The surface this nanobody covers on its target, a proteinase inhibitor, has two main parts: an extended stretch at the N-terminus, with backbone groups available for hydrogen bonding, and a nearby loop bearing aromatic and acidic side chains.

Target sequence: MQRITDGKSSWPELVGVDAFLAKSTIEKENSDLYVVFLFQGCPETREYIFDRVRLIVDCSNVVIRTPSIG

Starting nanobody: QLQLQESGPGLVKPSETLSLTCTVSGGSSSGGKIYWGWIRQPPGKGLEWIGHIDDSGRTDYNPSLENRVTISVDTSKNQFSLKLSSVTAADTAVYYCARARIDPGENKFRRVRGQGTLVTVSS

The predicted pose of the binder on its target:
């Protein structure tokens, strides 16, 4: 039986939101997505992973860029 | 409706090449960018992304596997494939093929993952 994941590719509404709330929001909307944190200024690896969302966060754990699949 | 079916040997000997094919049938081509990829799940572990090929032919591979992985697509047969060389027992896993469509302009993402096929690496 195939598994279908369907939804949004980005979450502009989560900019300015607490990182843990943003993560739980994305995972609640789509439980197949793998949400990870990355602090502002850390190196971003170049691979594209189509079931991952990277949350770019500042030192106050606030999302500072539109989260998107990749 | 879009269907994905994995095929290939369920048993592969150590040091040989694991070779799988995914046959794609149905589905619509509309806007967005298409990715065809492979994911695996070793027994008792989480899903591990292997790599993908996009609709321009560009490949991206998991860095831990990239020296052993080749993904290719044959559009005339609606198939894409995985070759993983020099396998060991650590490569025993359920292998899934997947097709993703990402449309940033419509803010839409859709991934279909096949039901998977167990590949055991054993003497």
């Amino acid at each position: 039986m195939q598994r279908i994941t369907d939804g949004k590719s980005s979450w502009p509404e989560l900019v300015g939101v607490d990182a843990f709330l943003a993560k739980s929001t994305i995972e609640k909307e789509n439980s197949d997505l793998y949400v990870v944190f990355l602090f502002q200024g850390c190196p971003e690896t170049r691979e594209y992973i189509f079931d991952r969302v990277r949350l770019i966060v500042d030192c106050s754990n606030v999302v500072i860029r539109t989260p998107s699949i990749g | 409706q879009l269907q994905l079916q994995e095929s290939g040997p369920g048993l592969v000997k150590p040091s040989e090449t694991l070779s799988l094919t995914c046959t794609v049938s149905g589905g619509s081509s509309s806007g967005g960018k298409i990715y065809w990829g492979w994911i695996r799940q070793p027994p008792g572990k989480g899903l591990e992304w292997i790599g993908h090929i996009d609709d321009s032919g560009r490949t991206d591979y998991n860095p831990s596997l990239e020296n052993r992985v080749t993904i290719s697509v044959d559009t005339s047969k609606n198939q894409f494939s995985l070759k993983l060389s020099s396998v060991t027992a650590a490569d025993t896993a359920v292998y899934y093929c997947a097709r993703a469509r990402i449309d940033p302009g419509e803010n839409k993402f859709r991934r279909v993952r096949g039901q998977g096929t167990l590949v055991t690496v054993s003497s």

All structures and outcomes here are a model's predictions, and none has been checked by experiment. Residues are numbered sequentially along each chain, without an antibody numbering scheme. At the start, the binder's CDR3 and adjoining framework pair with the backbone of target R3, T5, G7 and S9, while all three CDRs meet the loop at target Y48 and F50. Each mutant is compared with the parent sequence, meaning the best design so far, and its edits are kept only if it ranks higher.

How does I102W+K108Q+V112L compare with the starting nanobody?

It ranks far lower. In the parent sequence, these CDR3 residues have separate roles: I102 rests on target Y48, K108 grazes target G7 and S9, and V112 lies against target Q2 and I4. The mutant cannot be placed reliably on the target. Extra bulk at 102 or 112 may be responsible, but no edit is tested alone.

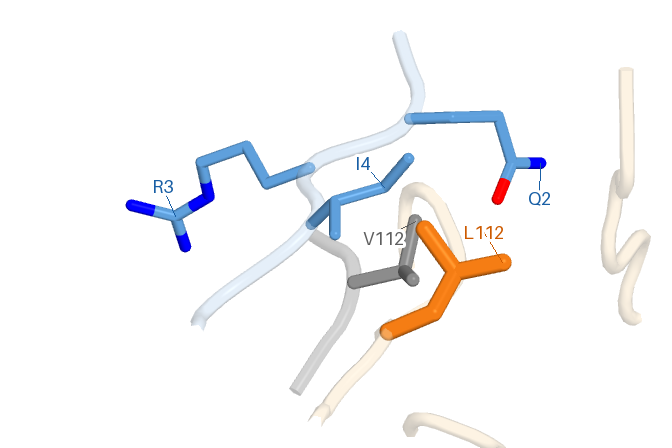
V112L beside target Q2, R3 and I4, with the old side chain gray, the new one orange and target residues blue. In every panel, a dashed line is a polar contact in that particular model; the discussion ignores those that don't recur across predictions.

What happens with Y35V+I102V+F109R?

By the model, binding becomes far less likely, and no dependable complex emerges. Y35 in CDR1 normally covers target Y48 and F50, with binder I102 also against Y48, while F109 in CDR3 sits among target T5, S9, F50 and I69. Shortening two side chains and replacing a ring with a charge plausibly removes too much nonpolar contact.

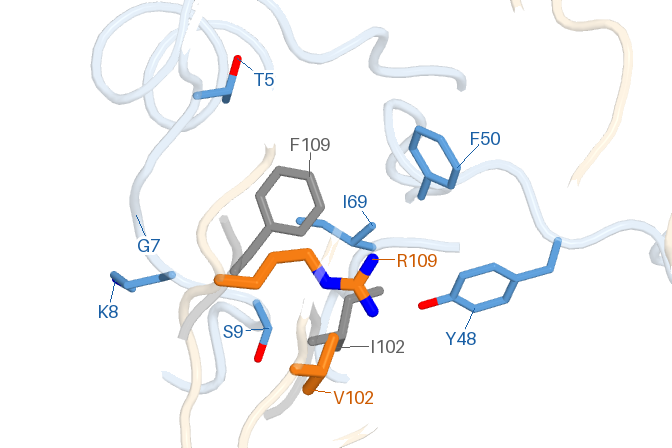
F109R and I102V overlaid on the parent's pose, near target T5, S9, Y48, F50 and I69.

Does R111N, in CDR3, change the ranking?

It stays about level, and the edit is not kept. Arginine's salt bridge to target D51 and its hydrogen bond to the target T5 side chain disappear. Asparagine preserves the backbone pairing with T5, still touches target F50 and adds a hydrogen bond to the F50 backbone. With other contacts shifting nearby, gains and losses seem to balance.

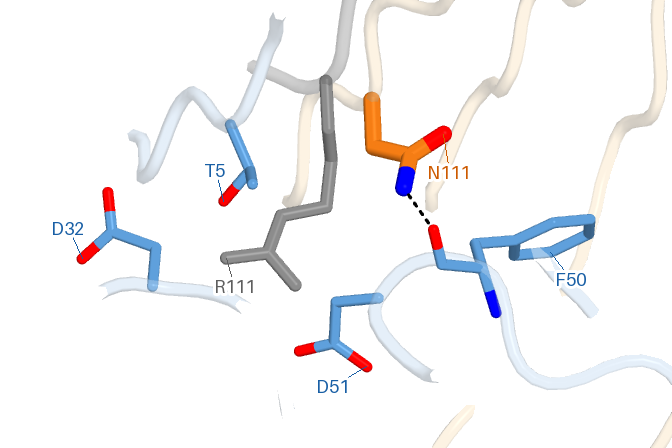
R111N with target T5, D32, F50 and D51.

Where does F109S rank?

Higher, so this mutant becomes the parent sequence. Serine gives up the ring's contacts with target T5, S9, F50 and I69, but keeps the backbone pairing with target G7 and adds a hydrogen bond to the backbone of target K8. A polar group may suit this spot beside the target's main chain. Elsewhere, binder R111 reaches target L33, I102 leaves target Y48, and N107 loses its backbone pairing with target S9.

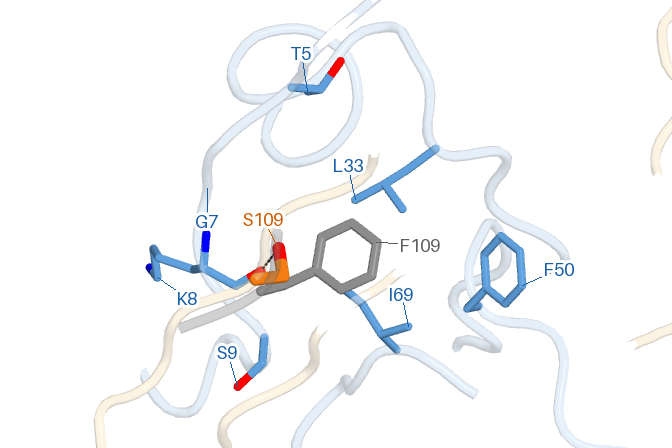
F109S among target T5, G7, K8, S9, F50 and I69.

What does I102T do to this parent sequence?

The mutant ranks far lower. Binder I102 now leans on target I69, and with the smaller, more polar threonine the model finds no convincing arrangement. That hydrophobic contact may matter when position 109 has no ring to cover I69.

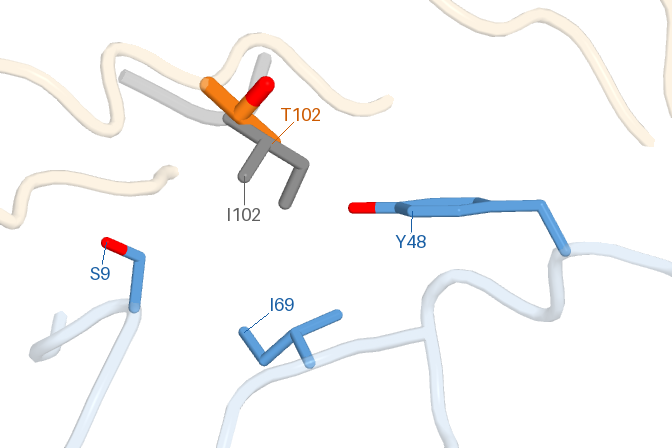
I102T superimposed on the parent's pose, with target S9, Y48 and I69.

How does Y35D+A100I fare?

It is much less likely to bind, by the model, and its placement is uncertain. Binder Y35 lies against target Y48 and F50, and A100 in CDR3 also meets F50. Aspartate would put a charge beside those rings and isoleucine could crowd them, so either edit may be at fault.

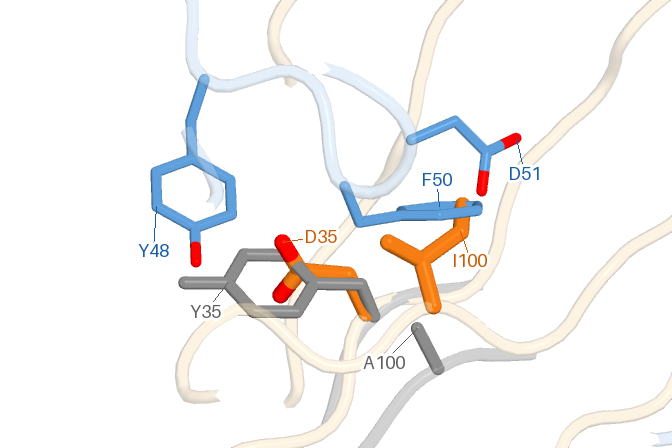
A100I and Y35D laid onto the parent's pose, near target Y48, F50 and D51.

What is the effect of I102T+D103N+S109Y?

This mutant ranks far higher, and all three CDR3 edits are carried forward. Y109 keeps the backbone pairing with target G7. In place of serine's bond to target K8, it settles against target T5, S9, D51 and I69 and hydrogen bonds to both the side chain and backbone of D51. Binder N107 and K108 also gain backbone bonds to target S9, whereas T102 and N103 only brush the target.

Tyrosine offers a ring and a hydroxyl together, and its contact with I69 could explain why I102T is now tolerated. This is an inference, since the three edits arrive together.

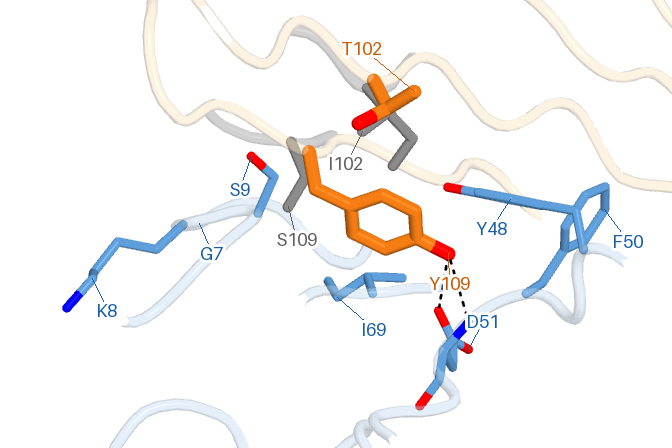
S109Y and I102T with target G7, S9, Y48, D51 and I69.

Which way does Y35W+H52V+R111H move the ranking?

Far down, with no trustworthy complex. In the parent sequence, Y35 and the CDR2 residue H52 both touch target Y48 and F50, and H52 hydrogen bonds to the Y48 backbone, which a valine side chain cannot do. Histidine at 111 is also unlikely to preserve the salt bridge to target D51, although R111N suggests that this loss alone can be tolerated.

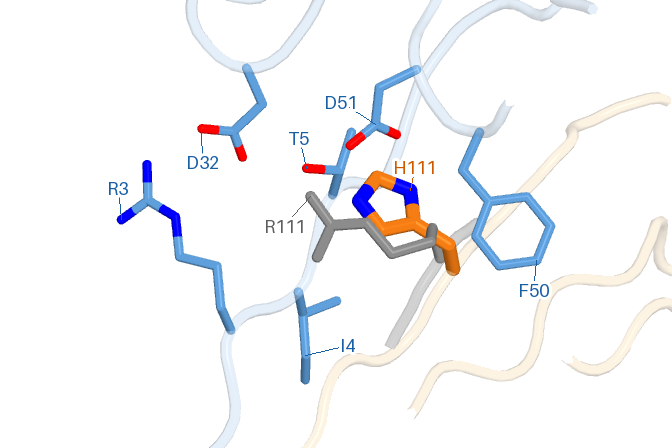
R111H set onto the parent's pose, with target R3, T5, F50 and D51.

How does the model judge D60T+A100Y?

It ranks the mutant far lower. Position 60 in CDR2 touches target E47 with either side chain, and Y100 keeps alanine's contact with target F50 while adding a hydrogen bond to target D51. However, binder W49 loses target E47, A98 loses F50, and Y109 loses its bond to the D51 backbone. The larger residue at 100 may make its new contact at its neighbours' expense.

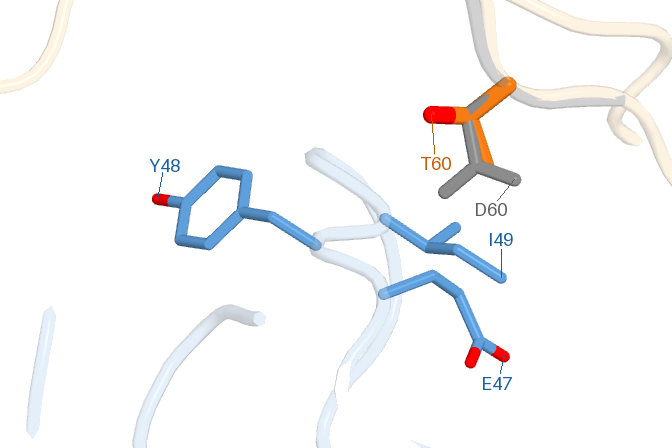
D60T near target E47, Y48 and I49, with the parent laid onto the mutant's pose.

What comes of D60Y+A100G+T102I?

Binding is predicted to be far less likely. Y60 still meets target E47, and I102 gains contact with target Y48, F50 and I69, but glycine at 100 loses its hold on F50. Binder W49 again parts from E47, Y109 from the target D51 backbone, and K108 loses its bond to target S9. This mutant and the previous one both alter 60 and 100, so the effects of those positions cannot be separated.

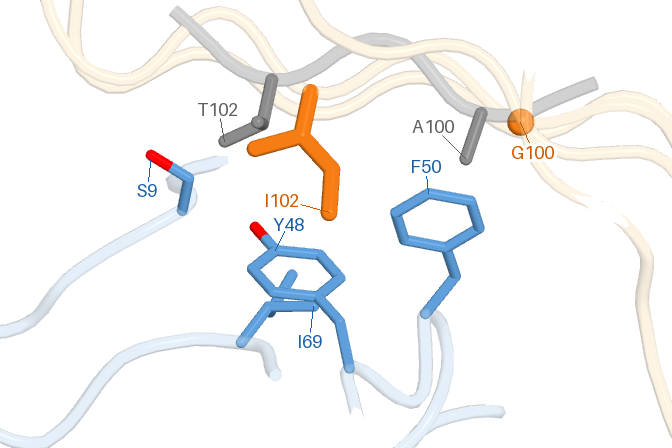
T102I and A100G with target S9, Y48, F50 and I69.

What does R110Y do on its own?

It ranks far lower, and the model cannot settle on a complex. R110 in CDR3 lies along target I4 and D6. A flexible, positive side chain probably suits that combination of a hydrophobic and an acidic neighbour better than a rigid, neutral ring does.

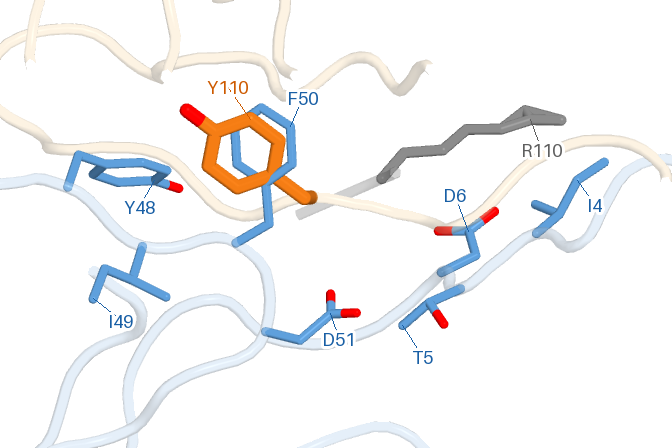
R110Y overlaid on the parent's pose, with target residues including I4, T5 and D6.

Where does Y35K+D60Y+R110K stand?

Far below the parent sequence, with no reliable placement. The original residues touch target Y48 and F50 (Y35), E47 (D60), and I4 and D6 (R110). Lysine preserves the charge at 110, but at 35 it swaps an aromatic partner for a charged one, a plausible though unproven cause.

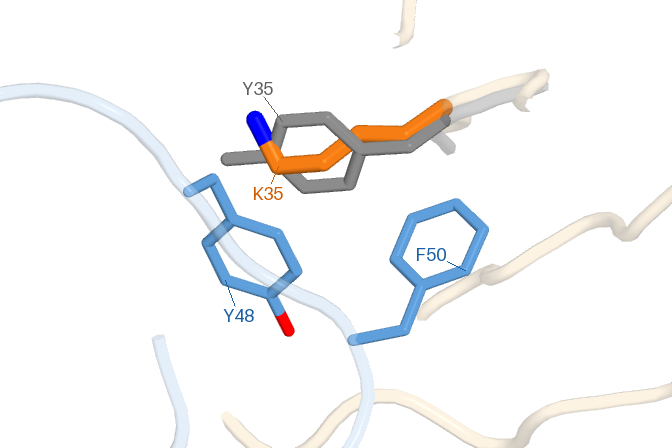
Y35K placed on the parent's pose beside target Y48 and F50.

Is Y35F+H52W+N107Y more or less likely to bind?

Much less, according to the model, which gives no clear binding arrangement. N107 in CDR3 rests on target K8 and hydrogen bonds to the backbones and side chains of target S9 and S10, a network that tyrosine would struggle to reproduce. The other edits remove a hydroxyl and add bulk beside target Y48 and F50, and may contribute too.

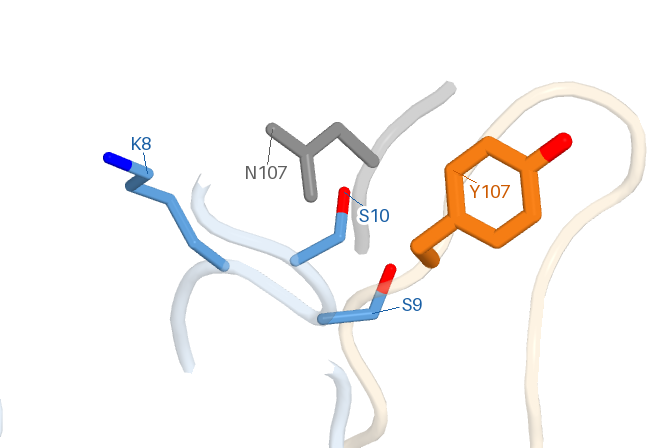
N107Y superimposed on the parent's pose at target K8, S9 and S10.

How does D60N+K108Y+Y109F compare?

It ranks far lower and cannot be positioned with confidence. Phenylalanine lacks the hydroxyl through which Y109 can hydrogen bond to target D51. That loss is a reasonable suspect, but the mutant also alters binder D60, next to target E47, and K108, whose backbone bonds to target S9.

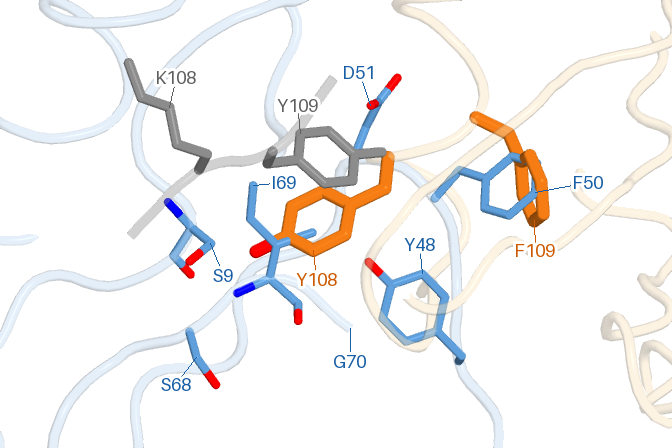
Y109F and K108Y laid onto the parent's pose, with target S9, F50, D51 and I69.

What follows from Y35L alone?

The ranking drops sharply, and the complex becomes uncertain. Leucine is hydrophobic, but lacks the reach, flat ring and hydroxyl of the tyrosine that lies against target Y48 and F50. Because this edit is isolated, it suggests that hydrophobicity is not enough at 35.

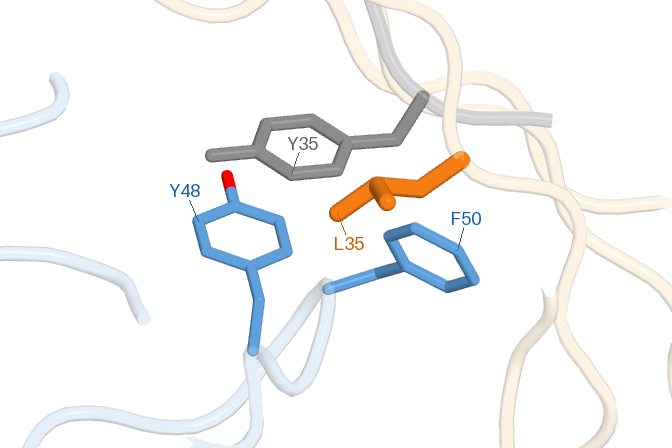
Y35L next to target Y48 and F50.

What does the model make of Y109N+R111L?

It finds binding far less likely and offers no firm placement. Asparagine cannot match the spread of Y109 across target T5, S9, D51 and I69, while leucine cannot form the side-chain bonds of R111 to T5 and D51. Replacing both partners of D51 at once may be especially costly.

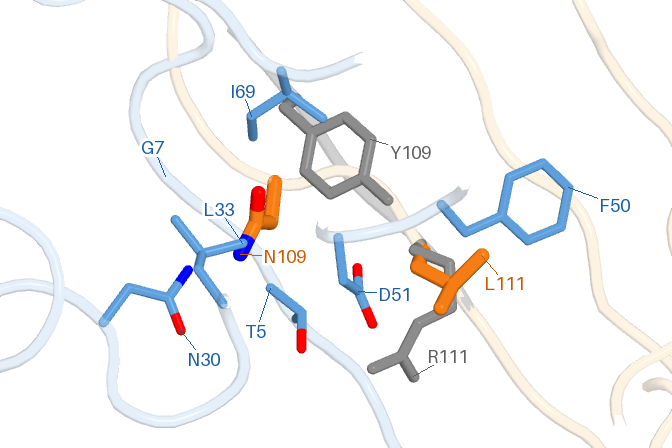
Y109N and R111L overlaid on the parent's pose, near target T5, G7, F50, D51 and I69.

How does D54E+R58K, in CDR2, fare?

It ranks higher, and both edits join the parent sequence. Each preserves its charge, and neither position makes a lasting contact with the target before or after. Framework residue I39 gains a contact with target F50, but the contacts do not clearly explain the improvement.

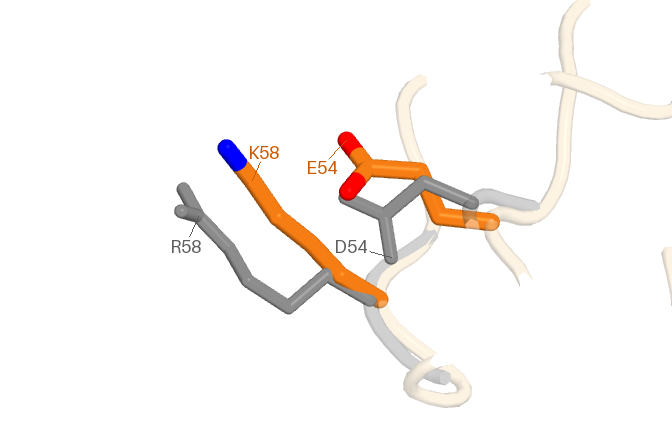
R58K and D54E, with no target residue near enough to be drawn.

What happens with Y35M+Y109W?

The mutant ranks far lower, without a dependable complex. Methionine removes the ring facing target Y48 and F50. Tryptophan is larger than Y109 and lacks its hydroxyl, so it may fit poorly among target T5, S9, D51 and I69. Either edit could account for the drop.

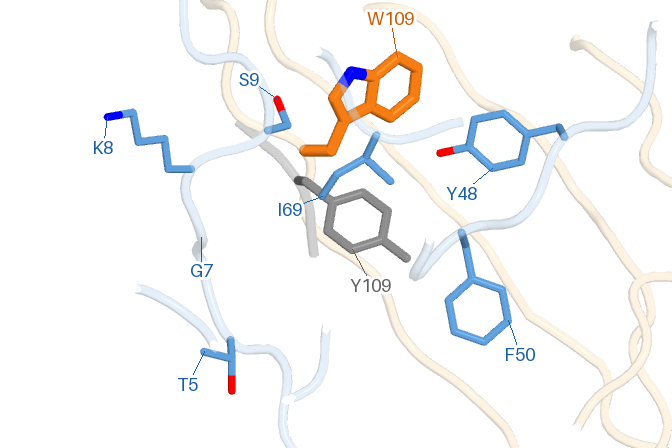
Y109W with target T5, G7, S9, F50 and I69.

The best design overall carries D54E+R58K+I102T+D103N+F109Y relative to the start. It ranks far higher than the starting nanobody, and its interface is predicted with confidence.

Final sequence: QLQLQESGPGLVKPSETLSLTCTVSGGSSSGGKIYWGWIRQPPGKGLEWIGHIEDSGKTDYNPSLENRVTISVDTSKNQFSLKLSSVTAADTAVYYCARARTNPGENKYRRVRGQGTLVTVSS

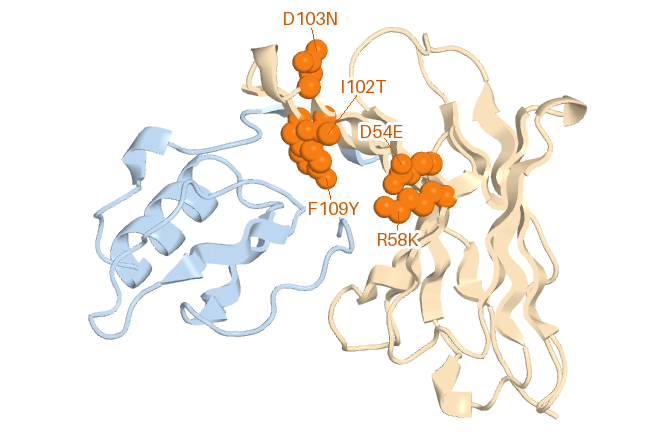
The whole final complex, with the target pale blue, the binder pale orange and side chains that differ from the start as orange spheres.

Against this target, the predictions favor a binder that pairs its backbone with the N-terminal stretch, using positions 107, 109, 111 and 113. Along that run they favor a compact hydrogen-bonding asparagine at 107 for target S9 and S10, and tyrosine at 109, which combines packing on target I69 with hydrogen bonds to target D51. Arginine suits 110, where it lies on target I4 and, in the final design, forms a salt bridge with target D6. Arginine at 111 bridges to D51, though asparagine does about as well in the starting design.

Around target Y48 and F50, the predictions favor keeping binder Y35 and, on evidence from combined edits only, H52 and a small alanine at 100, with W49 and D60 beside target E47. Threonine at 102 appears acceptable when Y109 covers target I69. The changes to avoid are nonaromatic replacements at 35, a bulky ring at 110, and added contacts that come at the cost of the existing fit around target E47, F50 and D51.